An arginine stood out in the binding site, set on a strand just ahead of a run of valines and leucine, with its charged tip facing the binder. The target was a DUF3768 domain-containing protein from the Agrobacterium tumefaciens complex, and the binder was a nanobody. Every structure and every gain or loss in binding was computed, and none was checked by experiment.

Target sequence: MGCAFKQNISGNAAGRAAAIREKNDAFRKSLSSGRVVLTPGVTNLNADHQRAVISGMKDFDDFSTDNDPYGEHDFGAVTVEDAVFFWKIDYYDLDLQFGSSDPADDDVTCRVLTIMRADEY

Starting nanobody: QVQLVESGGGLAKPGGSLRLSCVATGTFYFRNSMGWYRQAPGKDRELVAEIVGGIRFNYADSVKGRFTISRDDAKNAVYLQMSDLKSEDTAVYYCNILVLDKPNRPGGLKNYWGQGTRVTVSS

A model of the two together, with the target as the first chain:
């Protein structure tokens, strides 16, 4: 009864971290292969401001070994109109009860993307 | 506790229409999203349509242009208007609500499901 989204990971695997990164990037940009959470700090913004935060998240590409040491592209920060917002992807089991046993395996993973104000973190 | 009561399912002919309704009762801190999923015989449950926050709608490709999700915040309800029904729309349809459990407890998500309402499309 959990997440119903799936992505194909068959064939020559690029590597575990690269496979996870590819799924995270696809989800962050499509918002359709997992569950999306907009916290109160985001939903209280007017519609144009919310769209700007989401767009900034989709366009984020400033990953480095300092802020993304495992190469999974699962966290970032964007600044919109002088406010800082965080986004992150967490890997849950399909029922959202526990963490996923294998984030590279869509059959056991529900991705949850949370967008929040930095002070909600 | 949150309870979801679904209605509006039934038998339809191809090309027909049905309107599903789901009313949420109970208390929760923050309603993140409301939506509809379906499970056809022999298949996994799939997203049909959802509303996240106040500005994001997401539809399965197979229902775009035929189904419309809407909500009535005063009634704490979500609706699925289904038009141009096809045999492949035959499934049990489930209402879903995703809530944040408690603002002072980090990481809490709660996922509530209705009991399901059956839609059968056949000639």
């Amino acid at each position: 009864m959990g997440c119903a989204f799936k992505q194909n990971i068959s064939g020559n695997a690029a590597g575990r971290a690269a496979a996870i990164r590819e799924k995270n990037d696809a989800f962050r940009k499509s918002l359709s292969s997992g569950r999306v959470v907009l916290t109160p700090g985001v939903t209280n913004l007017n519609a144009d401001h919310q769209r700007a935060v989401i767009s900034g998240m989709k366009d984020f590409d400033d990953f480095s070994t300092d802020n993304d040491p495992y190469g999974e592209h699962d966290f970032g920060a964007v600044t919109v109109e002088d406010a800082v917002f965080f986004w992150k992807i967490d890997y849950y089991d399909l029922d959202l009860q526990f963490g996923s046993s294998d984030p590279a395996d869509d059959d056991v993973t529900c991705r949850v993307l949370t967008i929040m104000r930095a002070d909600e973190y | 506790q949150v309870q979801l009561v679904e209605s509006g399912g039934g038998l339809a002919k191809p090309g027909g229409s049905l309107r599903l309704s789901c009313v949420a009762t109970g208390t929760f801190y923050f309603r993140n999203s409301m939506g509809w999923y379906r499970q056809a015989p022999g298949k996994d449950r799939e997203l049909v349509a959802e509303i996240v926050g106040g500005i994001r709608f997401n539809y399965a490709d197979s229902v775009k242009g035929r189904f419309t999700i809407s909500r009535d915040d005063a009634k704490n309800a979500v609706y699925l208007q289904m038009s141009d029904l096809k045999s492949e729309d035959t499934a049990v349809y489930y209402c879903n609500i995703l809530v944040l459990d408690k603002p002072n407890r980090p990481g809490g998500l709660k996922n509530y499901w209705g009991q399901g309402t059956r839609v059968t499309v056949s000639s």

Numbering is sequential along each chain and follows no antibody scheme. At the start, the arginine, target R35, was hydrogen-bonded by binder N96 and N111 and flanked by L98, all in CDR3. In CDR1, N32 bonded to the backbone of target V36 and L38, while V52 in CDR2 rested against those same residues. Each trial was built on the best design so far, called the incumbent, and compared with it.

## Trial 1: positions 29 and 52

With Y29->M and V52->A, predicted affinity decreased. Binder position 29 had no stable contact in either form. V52 had touched target V36 and L38, but the shorter alanine reached only V36. The nanobody also shifted, pulling its F30 away from target T39, P40 and T43. Lost hydrophobic contact was a plausible cause, though the changes were not tested apart. Neither was kept.

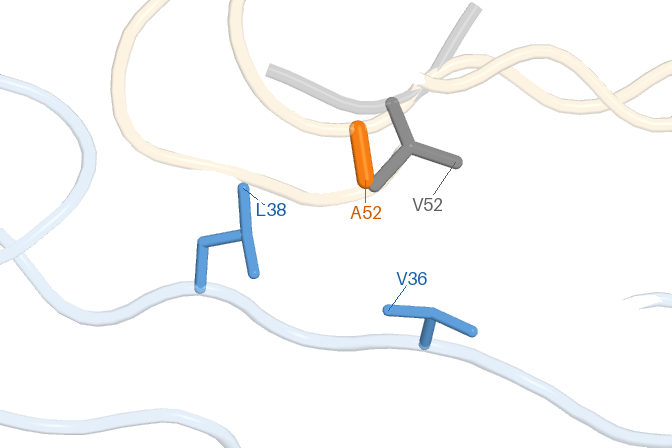
V52->A, with the old side chain in gray, the new one in orange, and target V36 and L38 in blue. Dashes in these pictures mark polar contacts in a single prediction; the discussion ignores those that don't recur across predictions.

## Trial 2: positions 30 and 109

F30->H and L109->I gave a better predicted binder, which became the incumbent. Histidine preserved the phenylalanine's contacts with target T39, P40 and T43 and added a hydrogen bond to the L38 backbone, something a phenyl ring cannot offer. Isoleucine at 109 stayed against target Y92 but gave up V37 and V112. In CDR2, the backbone of G54 gained a bond to target Q50. The added bonds may have outweighed the lost contacts, but neither change could be credited alone.

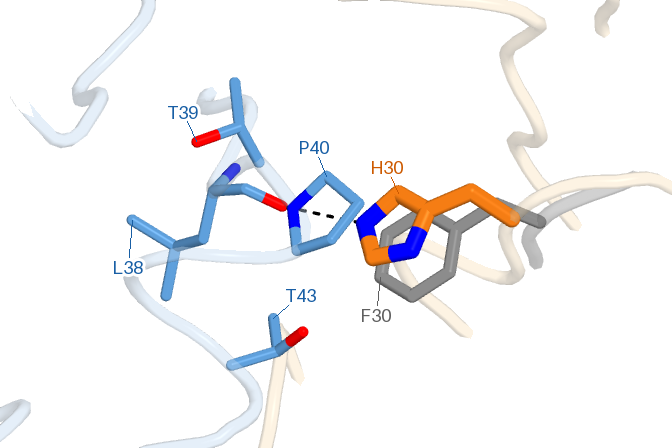
F30->H beside target L38, T39, P40 and T43.

## Trial 3: positions 58, 98 and 103

The combination N58->I, L98->E and P103->Q was computed to be strongly unfavorable and was dropped. The nanobody could not be placed reliably, leaving only the old contacts to interpret. In the incumbent, N58 bonded to the backbone of target L31, L98 lay against target R35, and P103 had no lasting partner. Glutamate might seem a natural match for arginine, but partly burying a charge can cost more than the pairing returns. Isoleucine also could not supply the asparagine's side-chain bond.

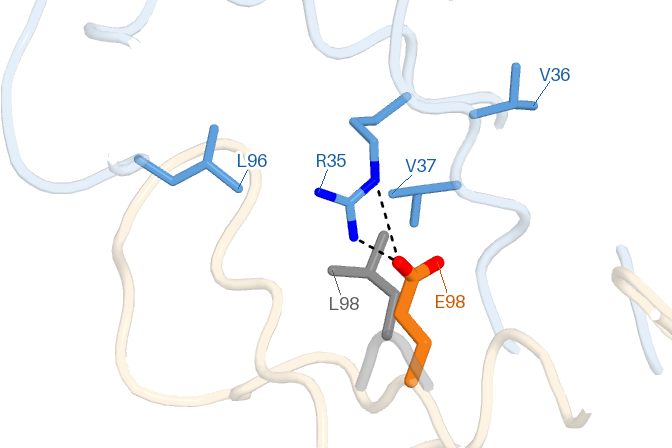
L98->E with target R35, V36, V37 and L96.

## Trial 4: positions 58 and 104

After N58->K and N104->H, computed binding went down sharply, and the incumbent stayed. The hydrogen bond from binder position 58 moved from the backbone of target L31 to that of S32, while position 104 remained out of steady contact. Binder E50 gained a salt bridge to target R35, but binder N32 lost its bond to target V36, and binder F57 left target L31 and V36. The salt bridge apparently did not cover those losses.

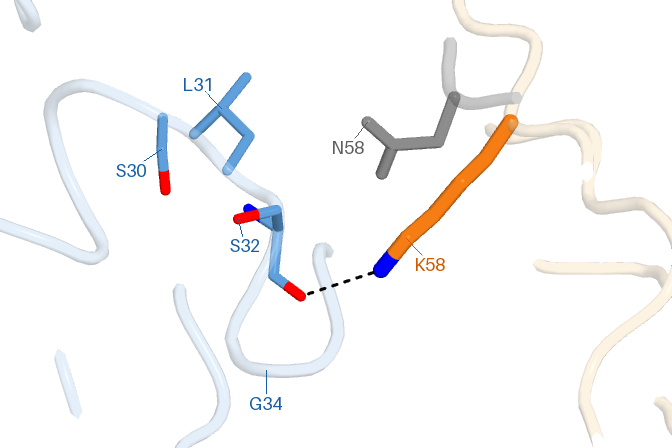
N58->K near target S30, L31, S32 and G34.

## Trial 5: position 103

P103->V made a poorer predicted binder and was not retained. Unlike the proline, valine reached target T39 and E120, and its CDR3 neighbors L100 and N104 picked up target T39 and Y121. However, the hydrogen bonds from binder N32 to target V36 and from binder N111 to target R35 disappeared. Proline restricts the backbone, so it may have been shaping the loop in a way worth more than the new contacts.

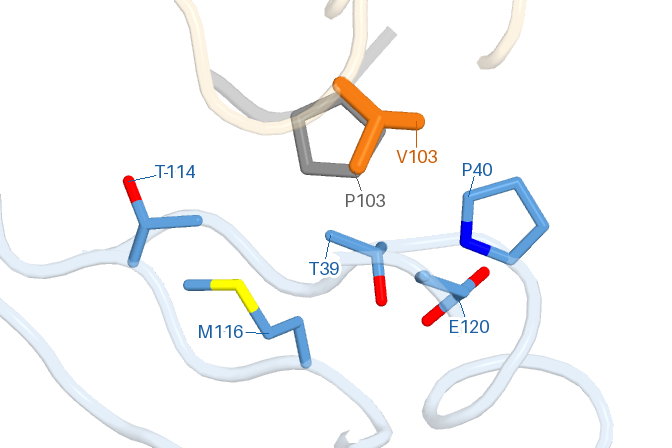
P103->V with target T39, P40, T114, M116 and E120.

## Trial 6: positions 52, 98 and 103

V52->W, L98->W and P103->T together decreased predicted affinity greatly, and all were discarded. No trustworthy binding arrangement emerged. Binder V52 had fitted against target V36 and L38, and binder L98 against target R35, so both tryptophans were introduced along the central strand. Crowding was a reasonable guess, although losing the proline could also have contributed.

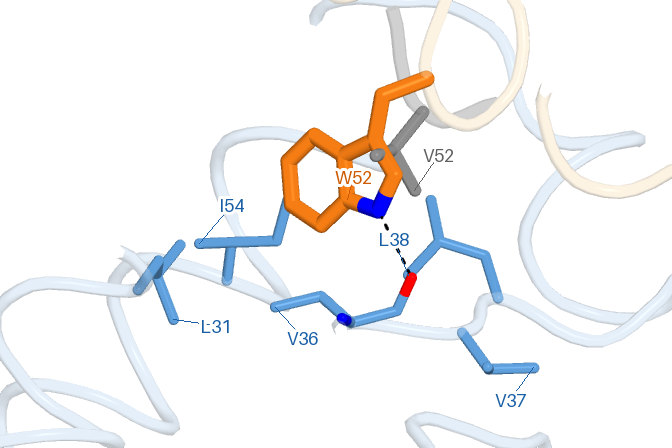
V52->W among target L31, V36, V37, L38 and I54.

## Trial 7: positions 55 and 58

Under I55->L and N58->K, the modelled interface deteriorated markedly. Isoleucine had leaned on Q50 and R51 in a target helix, whereas leucine, branched farther from the backbone, only grazed them and I54. Lysine again bonded to the backbone of target S32. The salt bridge from binder E50 reappeared, but hydrogen bonds to target V36, Q50 and R35 were lost, suggesting a looser hold on both helix and strand. The incumbent was unchanged.

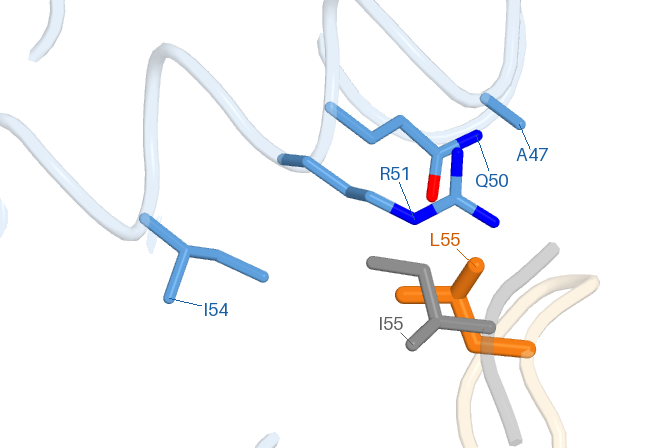
I55->L beside target A47, Q50, R51 and I54.

## Trial 8: position 53

G53->T alone produced a much poorer predicted binder and was set aside. This CDR2 glycine had sat just within reach of target L38, T43 and Q50. Threonine made firmer contact with T43, but the nanobody moved: its V52 came off target L38, and its G54 and I55 lost target Q50. There was probably too little room for a branched side chain, or the turn needed glycine's flexibility.

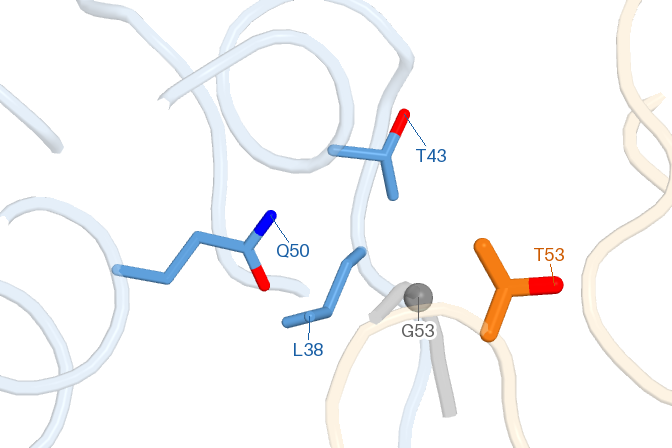
G53->T with target L38, T43 and Q50.

## Trial 9: positions 56, 58 and 104

With R56->L, N58->K and N104->H, computed binding went up, and all three entered the incumbent. Arginine at 56 had lacked a stable partner, while leucine settled against target L31 and I54. In a shifted pose, binder K58 bonded to the backbone of target L31 and G34, H104 brushed target E120, and E50 formed its salt bridge with target R35.

This design differed from that of trial 4 only by R56->L, so in this background the leucine turned a large loss into a gain. It likely did so by giving a hydrophobic patch a matching side chain.

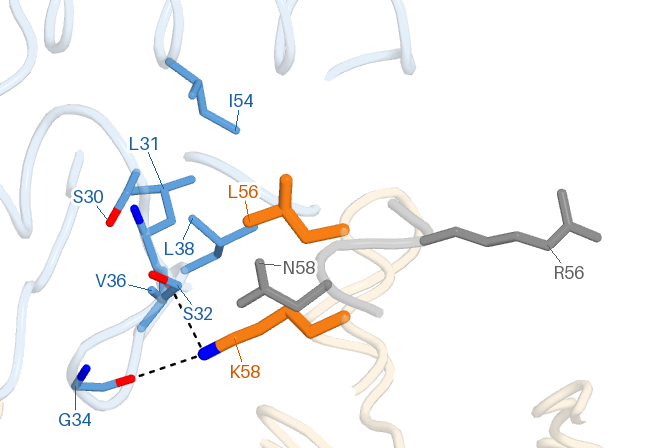
N58->K and R56->L with target L31, S32, G34, V36, L38 and I54.

## Trial 10: position 98

L98->Q was computed to be unfavorable, so leucine stayed. Glutamine replaced a nonpolar contact on target R35 with a hydrogen bond, but binder N96 lost its own bond to that arginine. Binder V52 also left target L38, and K58 released target G34. The new amide seemed merely to displace an existing partner while sacrificing the leucine's fit.

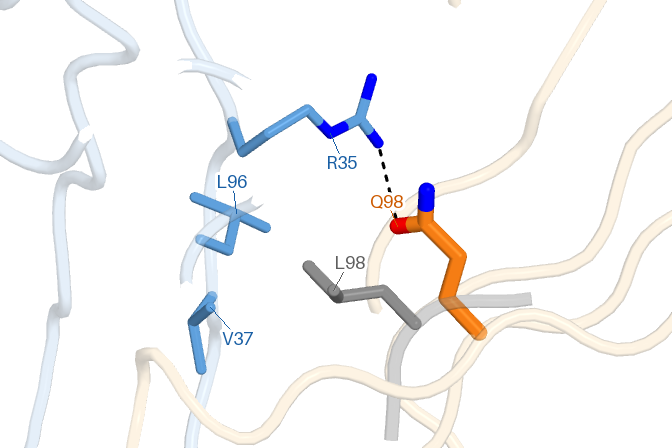
L98->Q next to target R35, V37 and L96.

## Trial 11: position 31

The binder change R31->L increased predicted affinity and was carried forward. Neither side chain touched the target consistently, so direct contacts did not explain the result. Elsewhere, binder S33 gained a hydrogen bond to target R35, I55 reached target R51, and L56 reached target V36, while H30 gave up target L38, T39 and T43. An indirect adjustment of CDR1 was one possible reading.

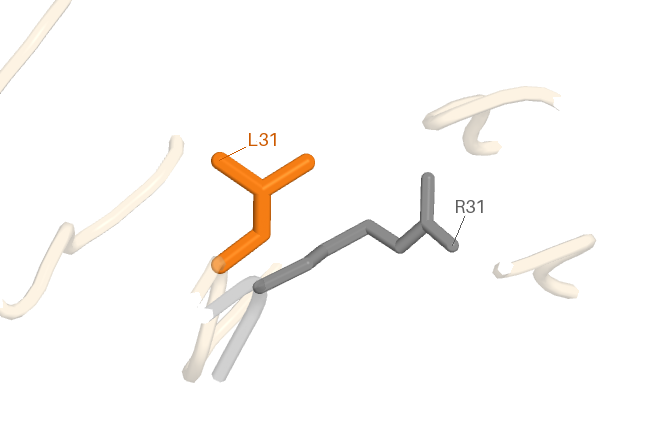
R31->L in the binder, with no target residue near enough to be drawn.

## Trial 12: position 104

H104->Y left computed binding about level. In the incumbent, histidine now bonded to the backbone of target D119 and E120. Tyrosine instead lay across target K88, T114, M116 and Y121 and bonded to D90. Meanwhile, binder R105 lost its salt bridge to D90 and its contacts with M116 and E120. The neighbors appeared to compete for one surface, and histidine was retained.

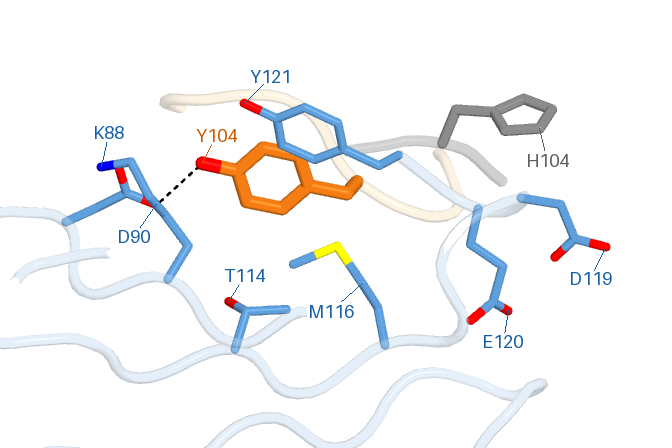
H104->Y with target K88, D90, T114, M116, D119, E120 and Y121.

## Trial 13: positions 104 and 105

Pairing H104->Y with R105->Y made no appreciable difference to predicted affinity, and neither was adopted. Binder R105 had paired with target D90 and stretched over T114, M116 and Y121. Y104 took over those partners in place of its histidine's bonds to target D119 and E120, while Y105 found no steady contact. The backbone of binder G107 and G108 gained bonds to target Y92, perhaps helping to balance the exchange.

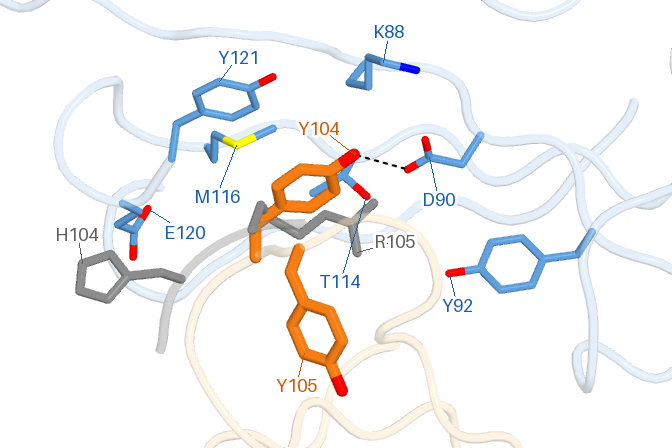
H104->Y and R105->Y near target K88, D90, Y92, T114, M116, E120 and Y121.

## Trial 14: serine at position 32

N32->S was computed to be roughly neutral, and the incumbent kept its asparagine. Serine reproduced both the contact with target V37 and the hydrogen bond to the L38 backbone, and binder H30 regained its own bond there. A smaller polar residue was apparently enough for this role.

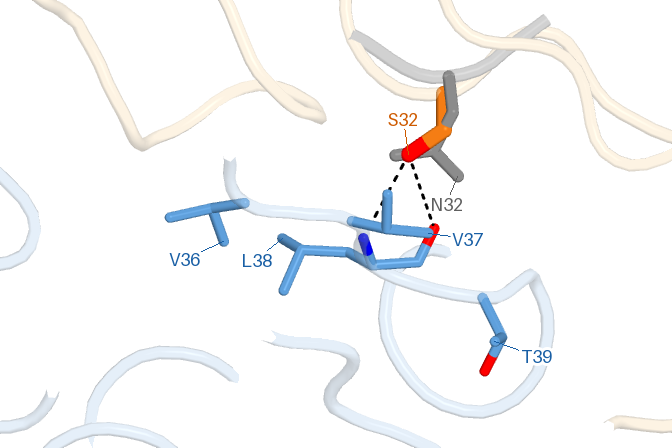
N32->S alongside target V36, V37, L38 and T39.

## Trial 15: lysine at position 32

With N32->K, the modelled interface deteriorated severely, and the change was rejected. Lysine held neither target V37 nor L38, and the nanobody shifted. Binder Y29 and H30 left target P40, and S33 lost its bond to target R35. Given that serine was tolerated, a long, charged side chain probably could not fit so close to this hydrophobic stretch of strand.

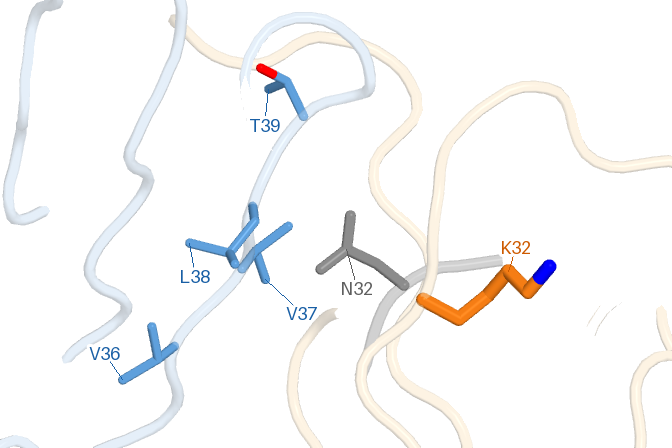
N32->K alongside target V36, V37, L38 and T39.

## The resulting design

The best design overall came from trial 11 and was a far better predicted binder than the start, with a confidently modelled interface. It carried F30->H, R31->L, R56->L, N58->K, N104->H and L109->I.

Final nanobody: QVQLVESGGGLAKPGGSLRLSCVATGTFYHLNSMGWYRQAPGKDRELVAEIVGGILFKYADSVKGRFTISRDDAKNAVYLQMSDLKSEDTAVYYCNILVLDKPHRPGGIKNYWGQGTRVTVSS

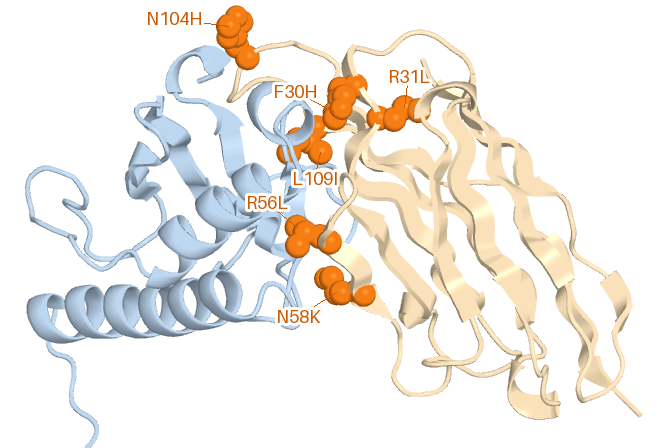
The whole final complex, with the target in pale blue, the binder in pale orange, and side chains that differ from the start as orange spheres.

The predictions favored a binder fitted closely to the target strand from R35 to L38. Binder S33, E50 and N96 supplied polar partners for the arginine, with leucine preferred to glutamine beside it at 98. Binder position 32 suited a small polar residue, either asparagine or serine. In CDR2, the aliphatic V52, I55 and L56 covered the surface spanning target L31, the strand and the adjacent helix, with the clearest evidence for L56. The target patch around D90, T114, M116 and Y121 accepted either binder R105 or Y104, with no added benefit from having both. Leucine was also favored over arginine at binder 31, apparently indirectly.

The predictions argued against lysine at binder 32, threonine in place of G53 and valine in place of P103. Alanine or tryptophan at 52, leucine at 55, and glutamate or tryptophan at 98 also looked risky, though they were tried only in combinations, and lysine at 58 fared well only alongside L56. Overall, the predictions favored hydrophobic coverage around the central strand and a well-supported R35 over simply adding contacts at the edges.